# A nanobody interface on a CBS domain protein

A glutamine in a loop of the target, a CBS domain containing protein from Aeromonas, sits where the nanobody's CDR1 and CDR3 meet. Around it lie acidic side chains, exposed backbone and a few hydrophobic residues. Every structure and binding outcome described here is computed rather than measured.

Target: MLTVRHHMLHQFPLLEVDTPLSLALDALRQSGLGGLPVVNGGRQLIGFLSERDCLPTLLSASYHRDVRTRVGDLMSQEPLAVEGKESLLALAERMTASAPRLYPVVEGGIVIGVIGRRQVMDALHHLLKACQPTRD

Starting nanobody: EVQLVESGGGLVKPGGSLRLSCAASGFTLSNRHMAWFRQAPGKEREFVSKIIGEGTIYYADSVKGRFTISRDNAKNSLYLQMNSLRAEDTAVYYCARLINPNRPEGSIWGQGTLVTVSS

Modelled complex:
């Protein structure tokens, strides 16, 4: 099965709009992911917070002491997401240099996983090796 | 169809004031990241002001104390009150809906309205 659902990561923190930036940064660091989904109380996807998007605020905050920044202030709204049933090959074709490196995976708007370039590359690599004919 | 339409630009003397309006259609403006940018001839488009998410407001250093951003959710409109205008404020001003509050990629832009500050 070469679908997003079968290759996505299942364990990752979720953020909410009111999550303080400091806690969101802890979650990003501990997860080892470059970004995390932002959800409402029903796990519906409402945003995405990436490390890249946090960096300018962190540089400014080393100069300032304002700690009122919340995830909702920095998150992308209407983030690109993928469906669990979507073809992994179709996703790989969209992963250009300018595309997101990590995608929330949704089912009916509900976050069920995350998938990034590493997961896609690993799956394609295994597929290509499995398709190599043996000459015995 | 999502659209932003700016208005209120014109010719004004230094020290004068203008109020720009941006009418949004095809989406509800409340709780959206919204911004004003400007582009002077021969220069890159530059940030002026934004209202993000829960209503936090930011200004470029060059306009702080002189410009005020606001929105009216009932009229689905964004405003920029510009006071104490200077020659260097001459530019085409653009309203934007930002998908990401810190980057312009994927944003939706209006057509722009020209502000000329001249004796």

Numbering is sequential along each chain, not by an antibody scheme. That glutamine, target Q77, hydrogen bonds with the backbone of binder N31, H33 and I99. Each variant is compared with the parent, the best design so far.

## CDR3 and CDR1 at the acidic residues

Q: What does R103H do to the strength of the complex?

A: It is predicted to weaken it. Binder R103, in CDR3, forms a salt bridge with target D53 while lying near the like-charged target R52. With histidine, no reliable pose emerges. The salt bridge probably outweighs the repulsion, and a shorter, mostly neutral side chain replaces it poorly.

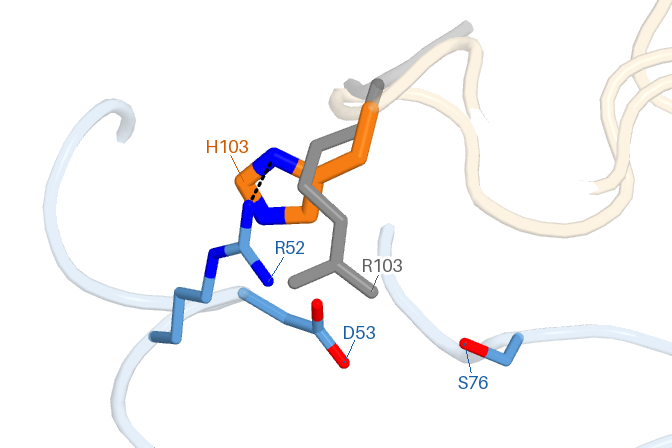
R103H beside target R52, D53 and S76, with the old side chain gray, the new one orange and target residues blue. Each close-up shows one of several predicted models, with close polar atoms joined by dashes; the text goes by what most predictions agree on, which may be fewer bonds.

Q: Is R32T worth synthesizing if my goal is tighter binding?

A: No, it is expected to bind worse. Binder R32, in CDR1, forms a salt bridge with target E78. Threonine has neither the charge nor the reach for this, and the variant's placement is uncertain.

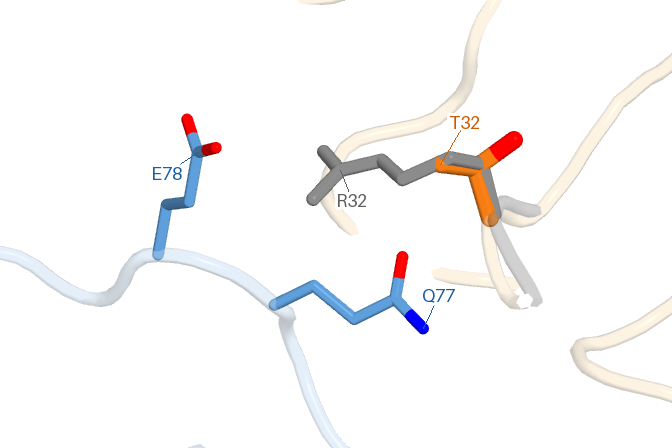
R32T laid onto the parent's pose, near target Q77 and E78.

Q: Is R32D likely to make the binder stickier?

A: No, it is predicted to be less sticky. No dependable pose is found, but aspartate would plausibly turn the attraction to target E78 into repulsion. The starting design remains the parent.

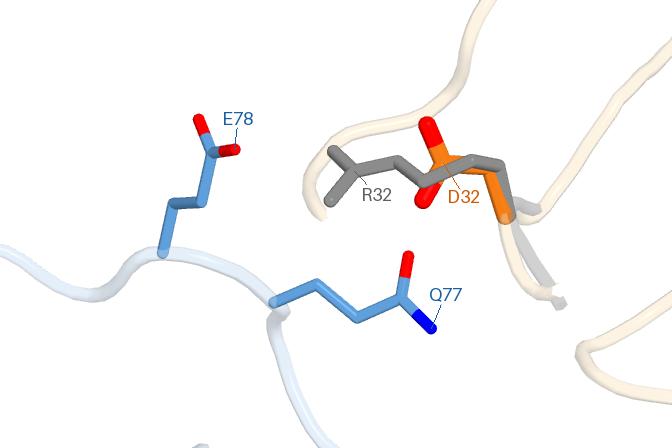
R32D laid onto the parent's pose, beside target Q77 and E78.

## Contacts across CDR1 and CDR2

Q: Is G53F beneficial, detrimental or neutral?

A: Beneficial, as modelled. Binder G53, in CDR2, has no consistent target contact, whereas phenylalanine rests against target V17 and G72. The ring probably buries surface that glycine leaves open. G53F is carried forward.

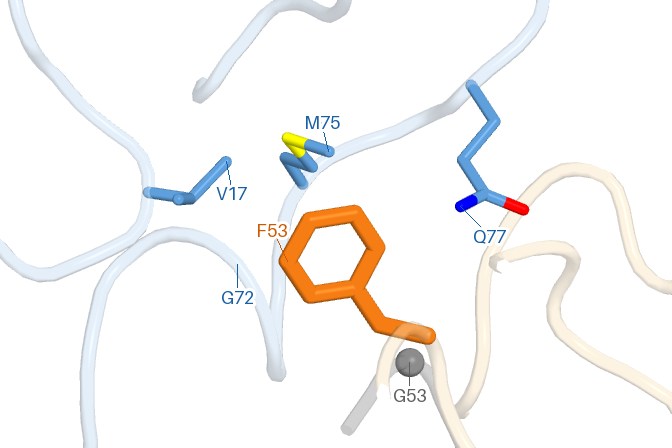
G53F with target V17, G72, M75 and Q77.

Q: Does H33Y make this a better binder?

A: No, the prediction is a worse one. Binder H33, in CDR1, hydrogen bonds to the backbone of target M75 and lies against target Q77, which its own backbone also bonds. The tyrosine variant has no trustworthy pose, perhaps because the larger ring cannot reproduce this geometry.

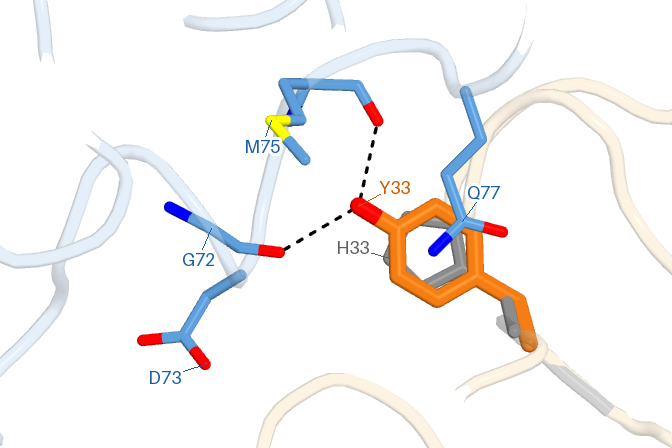
H33Y with target G72, D73, M75 and Q77.

Q: Does R32L compromise binding relative to the parent?

A: Yes, predicted binding suffers. The salt bridge to target E78 is lost and the nanobody sits differently, with leucine only grazing target L14 and E16. A nonpolar side chain seems to offer these acidic surroundings little.

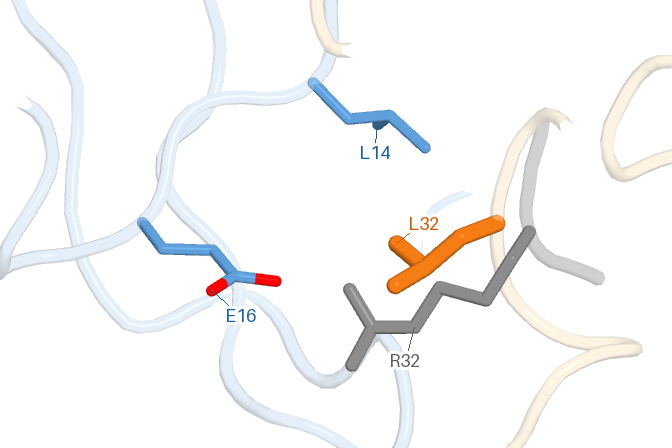
R32L near target L14 and E16, with the parent laid onto the new pose.

Q: What does R32Q do to the strength of the complex?

A: Nothing notable is predicted. The pose changes here too, and a hydrogen bond to target E16 replaces the salt bridge to target E78. This polar contact, unavailable to leucine, may offset the loss. The parent keeps R32.

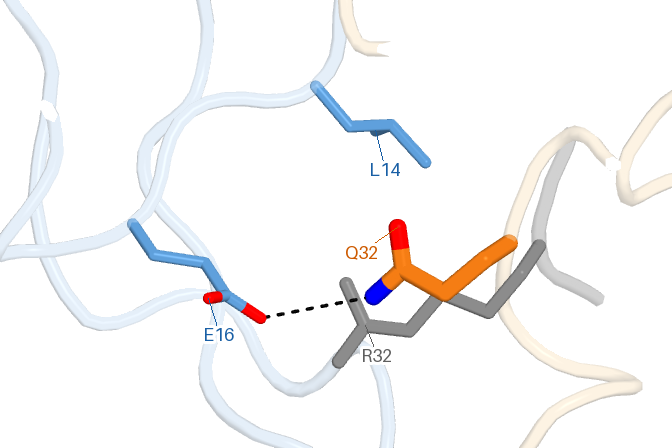
R32Q near target L14 and E16, with the parent laid onto the new pose.

Q: Is E54S worth making for tighter binding?

A: Likely yes, as computed binding improves. Binder E54, in CDR2, holds a negative charge near target D18. Serine removes that charge and hydrogen bonds to target D73 through both backbone and side chain, while binder H33 gains packing against that aspartate. Both relieved repulsion and new contacts may contribute. E54S joins the parent.

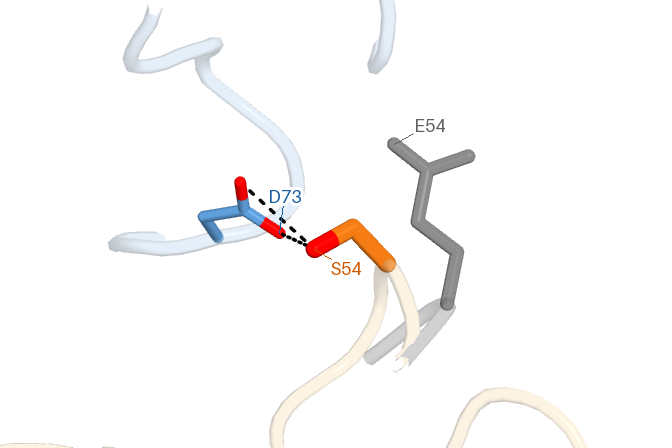
E54S at target D73, with the parent laid onto the new pose.

## CDR3 and CDR2 along the target helices

Q: Is N102K likely to make the binder stickier?

A: No, a looser hold is expected. Binder N102, in CDR3, hydrogen bonds to the backbone of target D53, whereas lysine merely brushes target T57 and L74. A short, well-placed amide appears more useful here than extra positive charge.

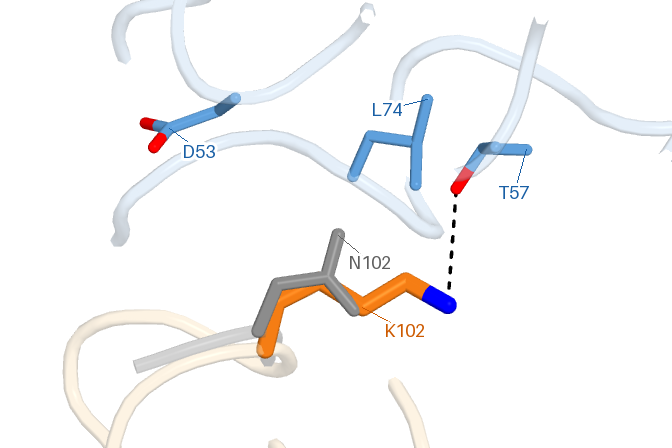
N102K with target D53, T57 and L74.

Q: Which label fits I52V together with I99L: beneficial, detrimental or neutral?

A: Beneficial, by prediction. In CDR2, binder V52 contacts target D73 as isoleucine does. In CDR3, binder L99 keeps the backbone-to-backbone hydrogen bond with target Q77 and adds packing against target Q77 and E78. Binder N100 also gains a hydrogen bond to the backbone of target L74. The fit seems closer, but neither substitution can be credited alone. Both are carried forward.

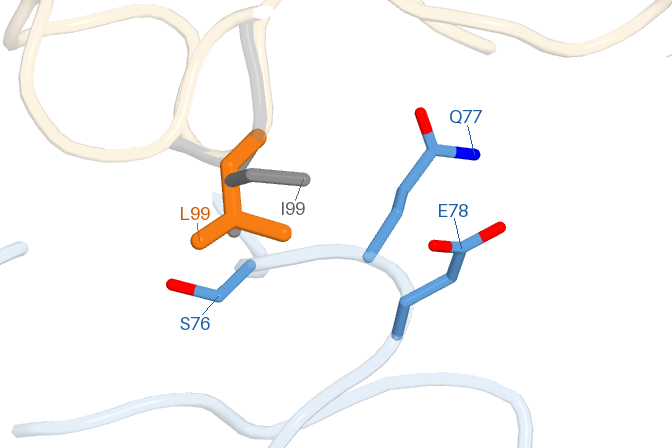
I99L with target S76, Q77 and E78.

Q: Does N102L make this a better binder?

A: No, it is modelled as a worse one. In the current parent, N102 hydrogen bonds to target T57. Leucine instead lies against target D53 and P56. Binder R103 gains packing with target R52, but binder N100 loses its bond to target L74. As with lysine, the new contacts apparently cannot replace asparagine's hydrogen bonding.

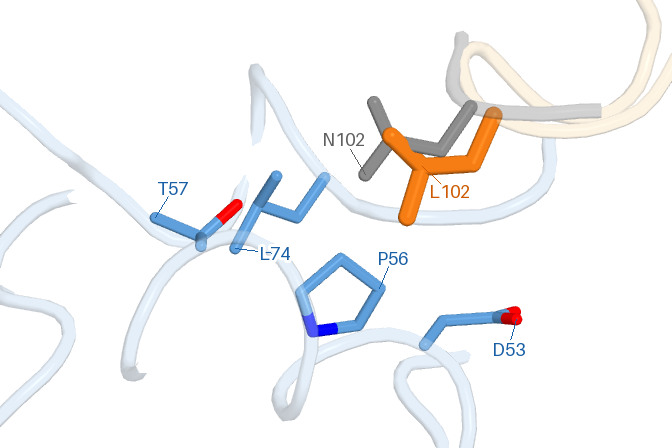
N102L with target D53, P56, T57 and L74.

Q: Do V52I and P101S together compromise binding relative to the parent?

A: Yes, predicted binding is far worse. Binder residue 52 still contacts target D73. In CDR3, binder P101's packing against target L74 gives way to a serine hydrogen bond with the backbone of target D73.

Elsewhere, binder L99 shifts its packing from target Q77 to S76, and binder R103 meets target R52. Binder F53 loses a contact with target M75, and binder R97 its salt bridge with target E78. Proline's rigidity may organize the loop, though the substitutions are not tested separately.

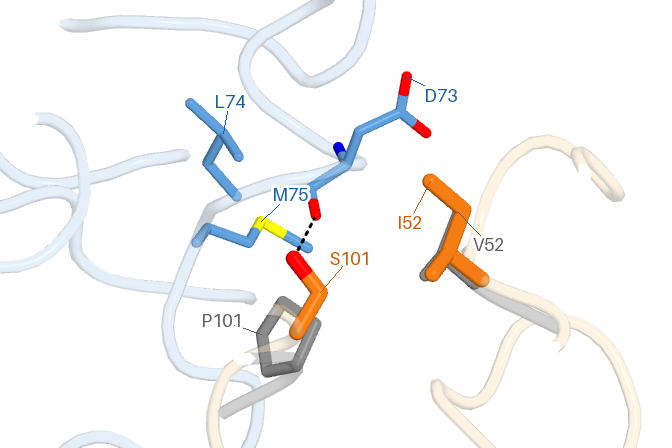
P101S and V52I with target D73, L74 and M75.

## Around the target's Q77 loop

Q: What do H33L and F53G together do to the strength of the complex?

A: They are predicted to weaken it greatly. In the parent, H33 engages target D73, M75 and Q77, while binder F53 covers target V17, G72 and M75. Without these rings, no reliable pose emerges. Lost hydrogen bonding and lost packing may both matter, in unknown proportions.

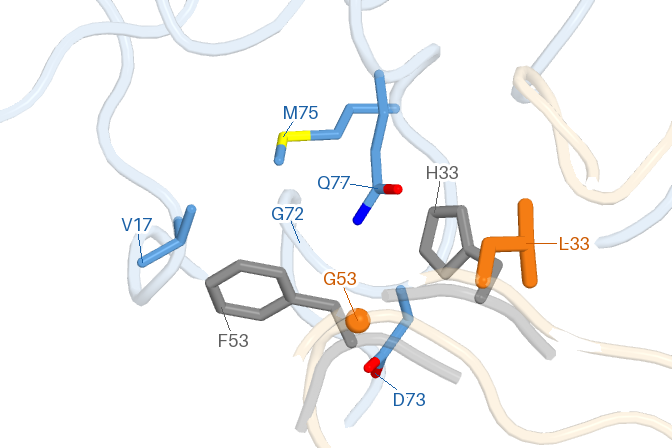
F53G and H33L with target V17, G72, D73, M75 and Q77.

Q: Is R97H worth synthesizing for tighter binding?

A: Probably not, since modelled binding looks unchanged. Binder R97, in CDR3, forms a salt bridge with target E78, while histidine only skims target Q77 and E78. Binder L99's packing with target Q77 and binder N100's bond to target L74 also disappear. The contacts do not explain why this is tolerated. The parent keeps R97.

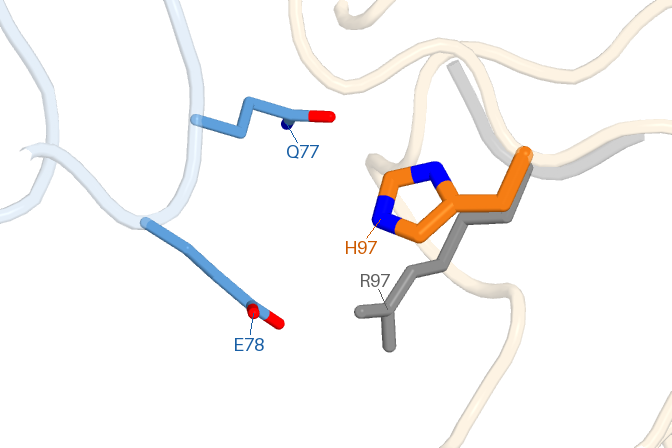
R97H with target Q77 and E78.

Q: Is R32V likely to make the binder stickier?

A: No, less sticky is the prediction. Valine gives up the salt bridge to target E78 and scarcely reaches target Q77. Binder L99 and N100 lose the same contacts as with R97H, so the cost more plausibly comes from losing a long, polar side chain at binder position 32.

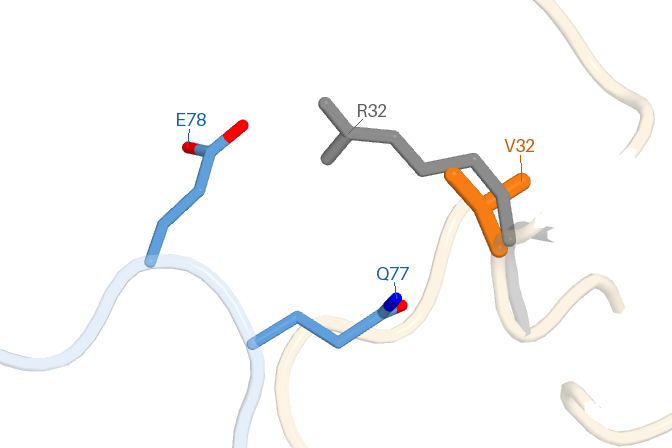
R32V with target Q77 and E78.

Q: Is F53Y best labelled beneficial, detrimental or neutral?

A: Neutral, as computed. Either ring covers target V17, G72 and M75, suggesting that the aromatic surface does the work and the hydroxyl adds little. The parent keeps F53.

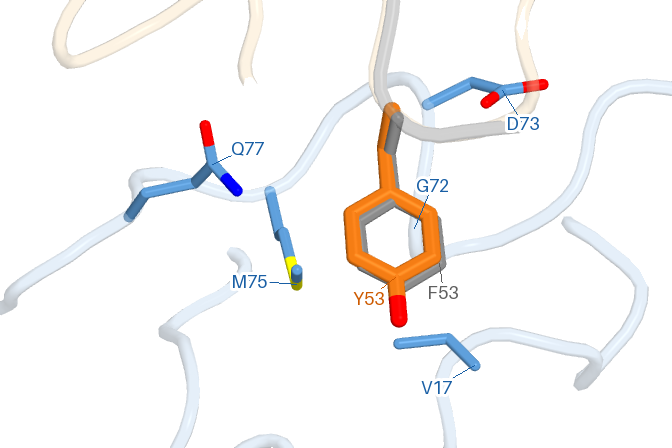
F53Y with target V17, G72, D73, M75 and Q77.

Q: Does H33S make this a better binder?

A: No, it is predicted to be far worse. Binder H33 fits against target D73 and Q77 and bonds to the backbone of target M75, whereas the serine variant cannot be placed with confidence. Since tyrosine also fares worse, the position seems to need histidine's particular combination of size and hydrogen bonding.

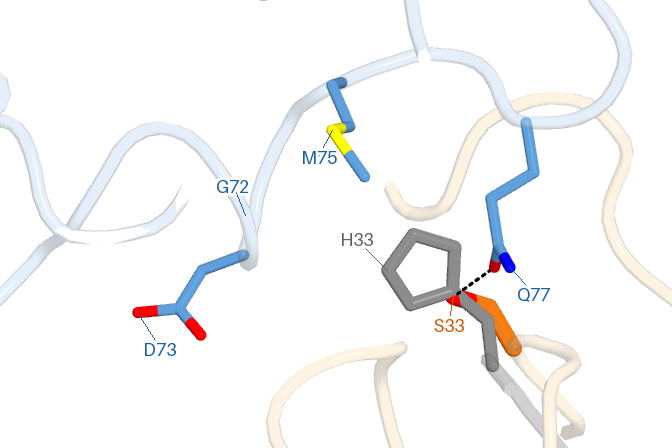
H33S with target G72, D73, M75 and Q77.

Q: Does L99Q compromise binding relative to the parent?

A: No, it is a predicted improvement. Binder Q99 retains the backbone pairing with target Q77 and trades leucine's packing for a hydrogen bond to the backbone of target E78. An amide probably suits this polar loop better than a hydrocarbon does. L99Q is carried forward.

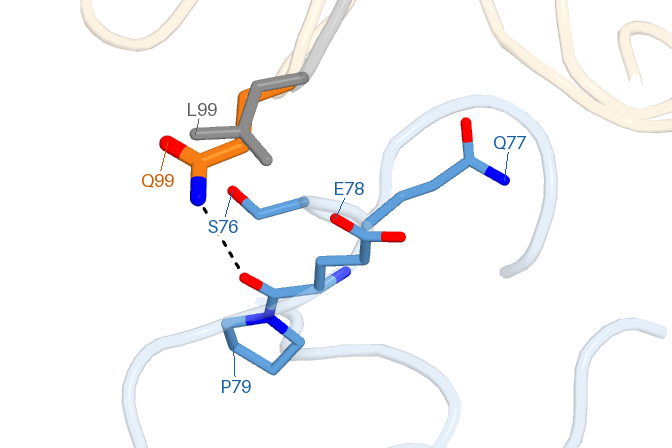
L99Q with target S76, Q77, E78 and P79.

## The whole interface

The best design in the series carries I52V, G53F, E54S and I99Q. Its predicted binding ranks far above that of the start, and its interface is modelled with confidence.

Final nanobody: EVQLVESGGGLVKPGGSLRLSCAASGFTLSNRHMAWFRQAPGKEREFVSKIVFSGTIYYADSVKGRFTISRDNAKNSLYLQMNSLRAEDTAVYYCARLQNPNRPEGSIWGQGTLVTVSS

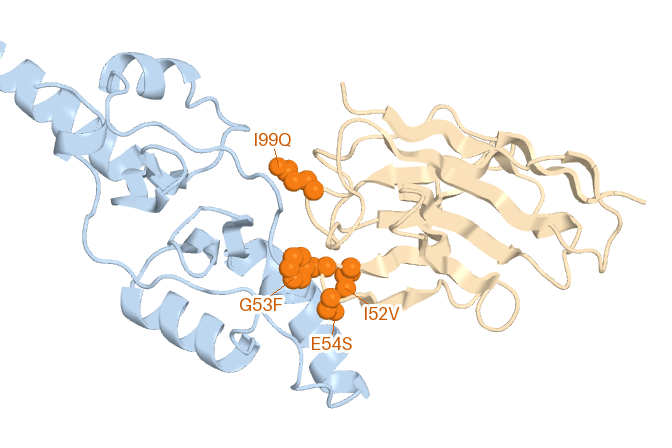
The final complex, with the target pale blue, the binder pale orange and side chains that differ from the start as orange spheres.

The predictions favor a binder that hydrogen bonds along the target's backbone from L74 to E78, with histidine at binder position 33 and glutamine at 99. Binder position 32 prefers a long, polar side chain: arginine reaches target E78, and glutamine does about as well in another pose. In CDR2, they favor an aromatic ring at 53 over target V17, G72 and M75, and a small, neutral hydrogen bonder at 54 beside target D73. In CDR3, they favor asparagine at 102, arginine at 103 facing target D53 and, less certainly, proline at 101, while position 97 accepts arginine or histidine.

On the binder, the predictions argue against short or nonpolar side chains at 32, acidic ones at 32 or 54, tyrosine or serine at 33, lysine or leucine at 102, and histidine at 103.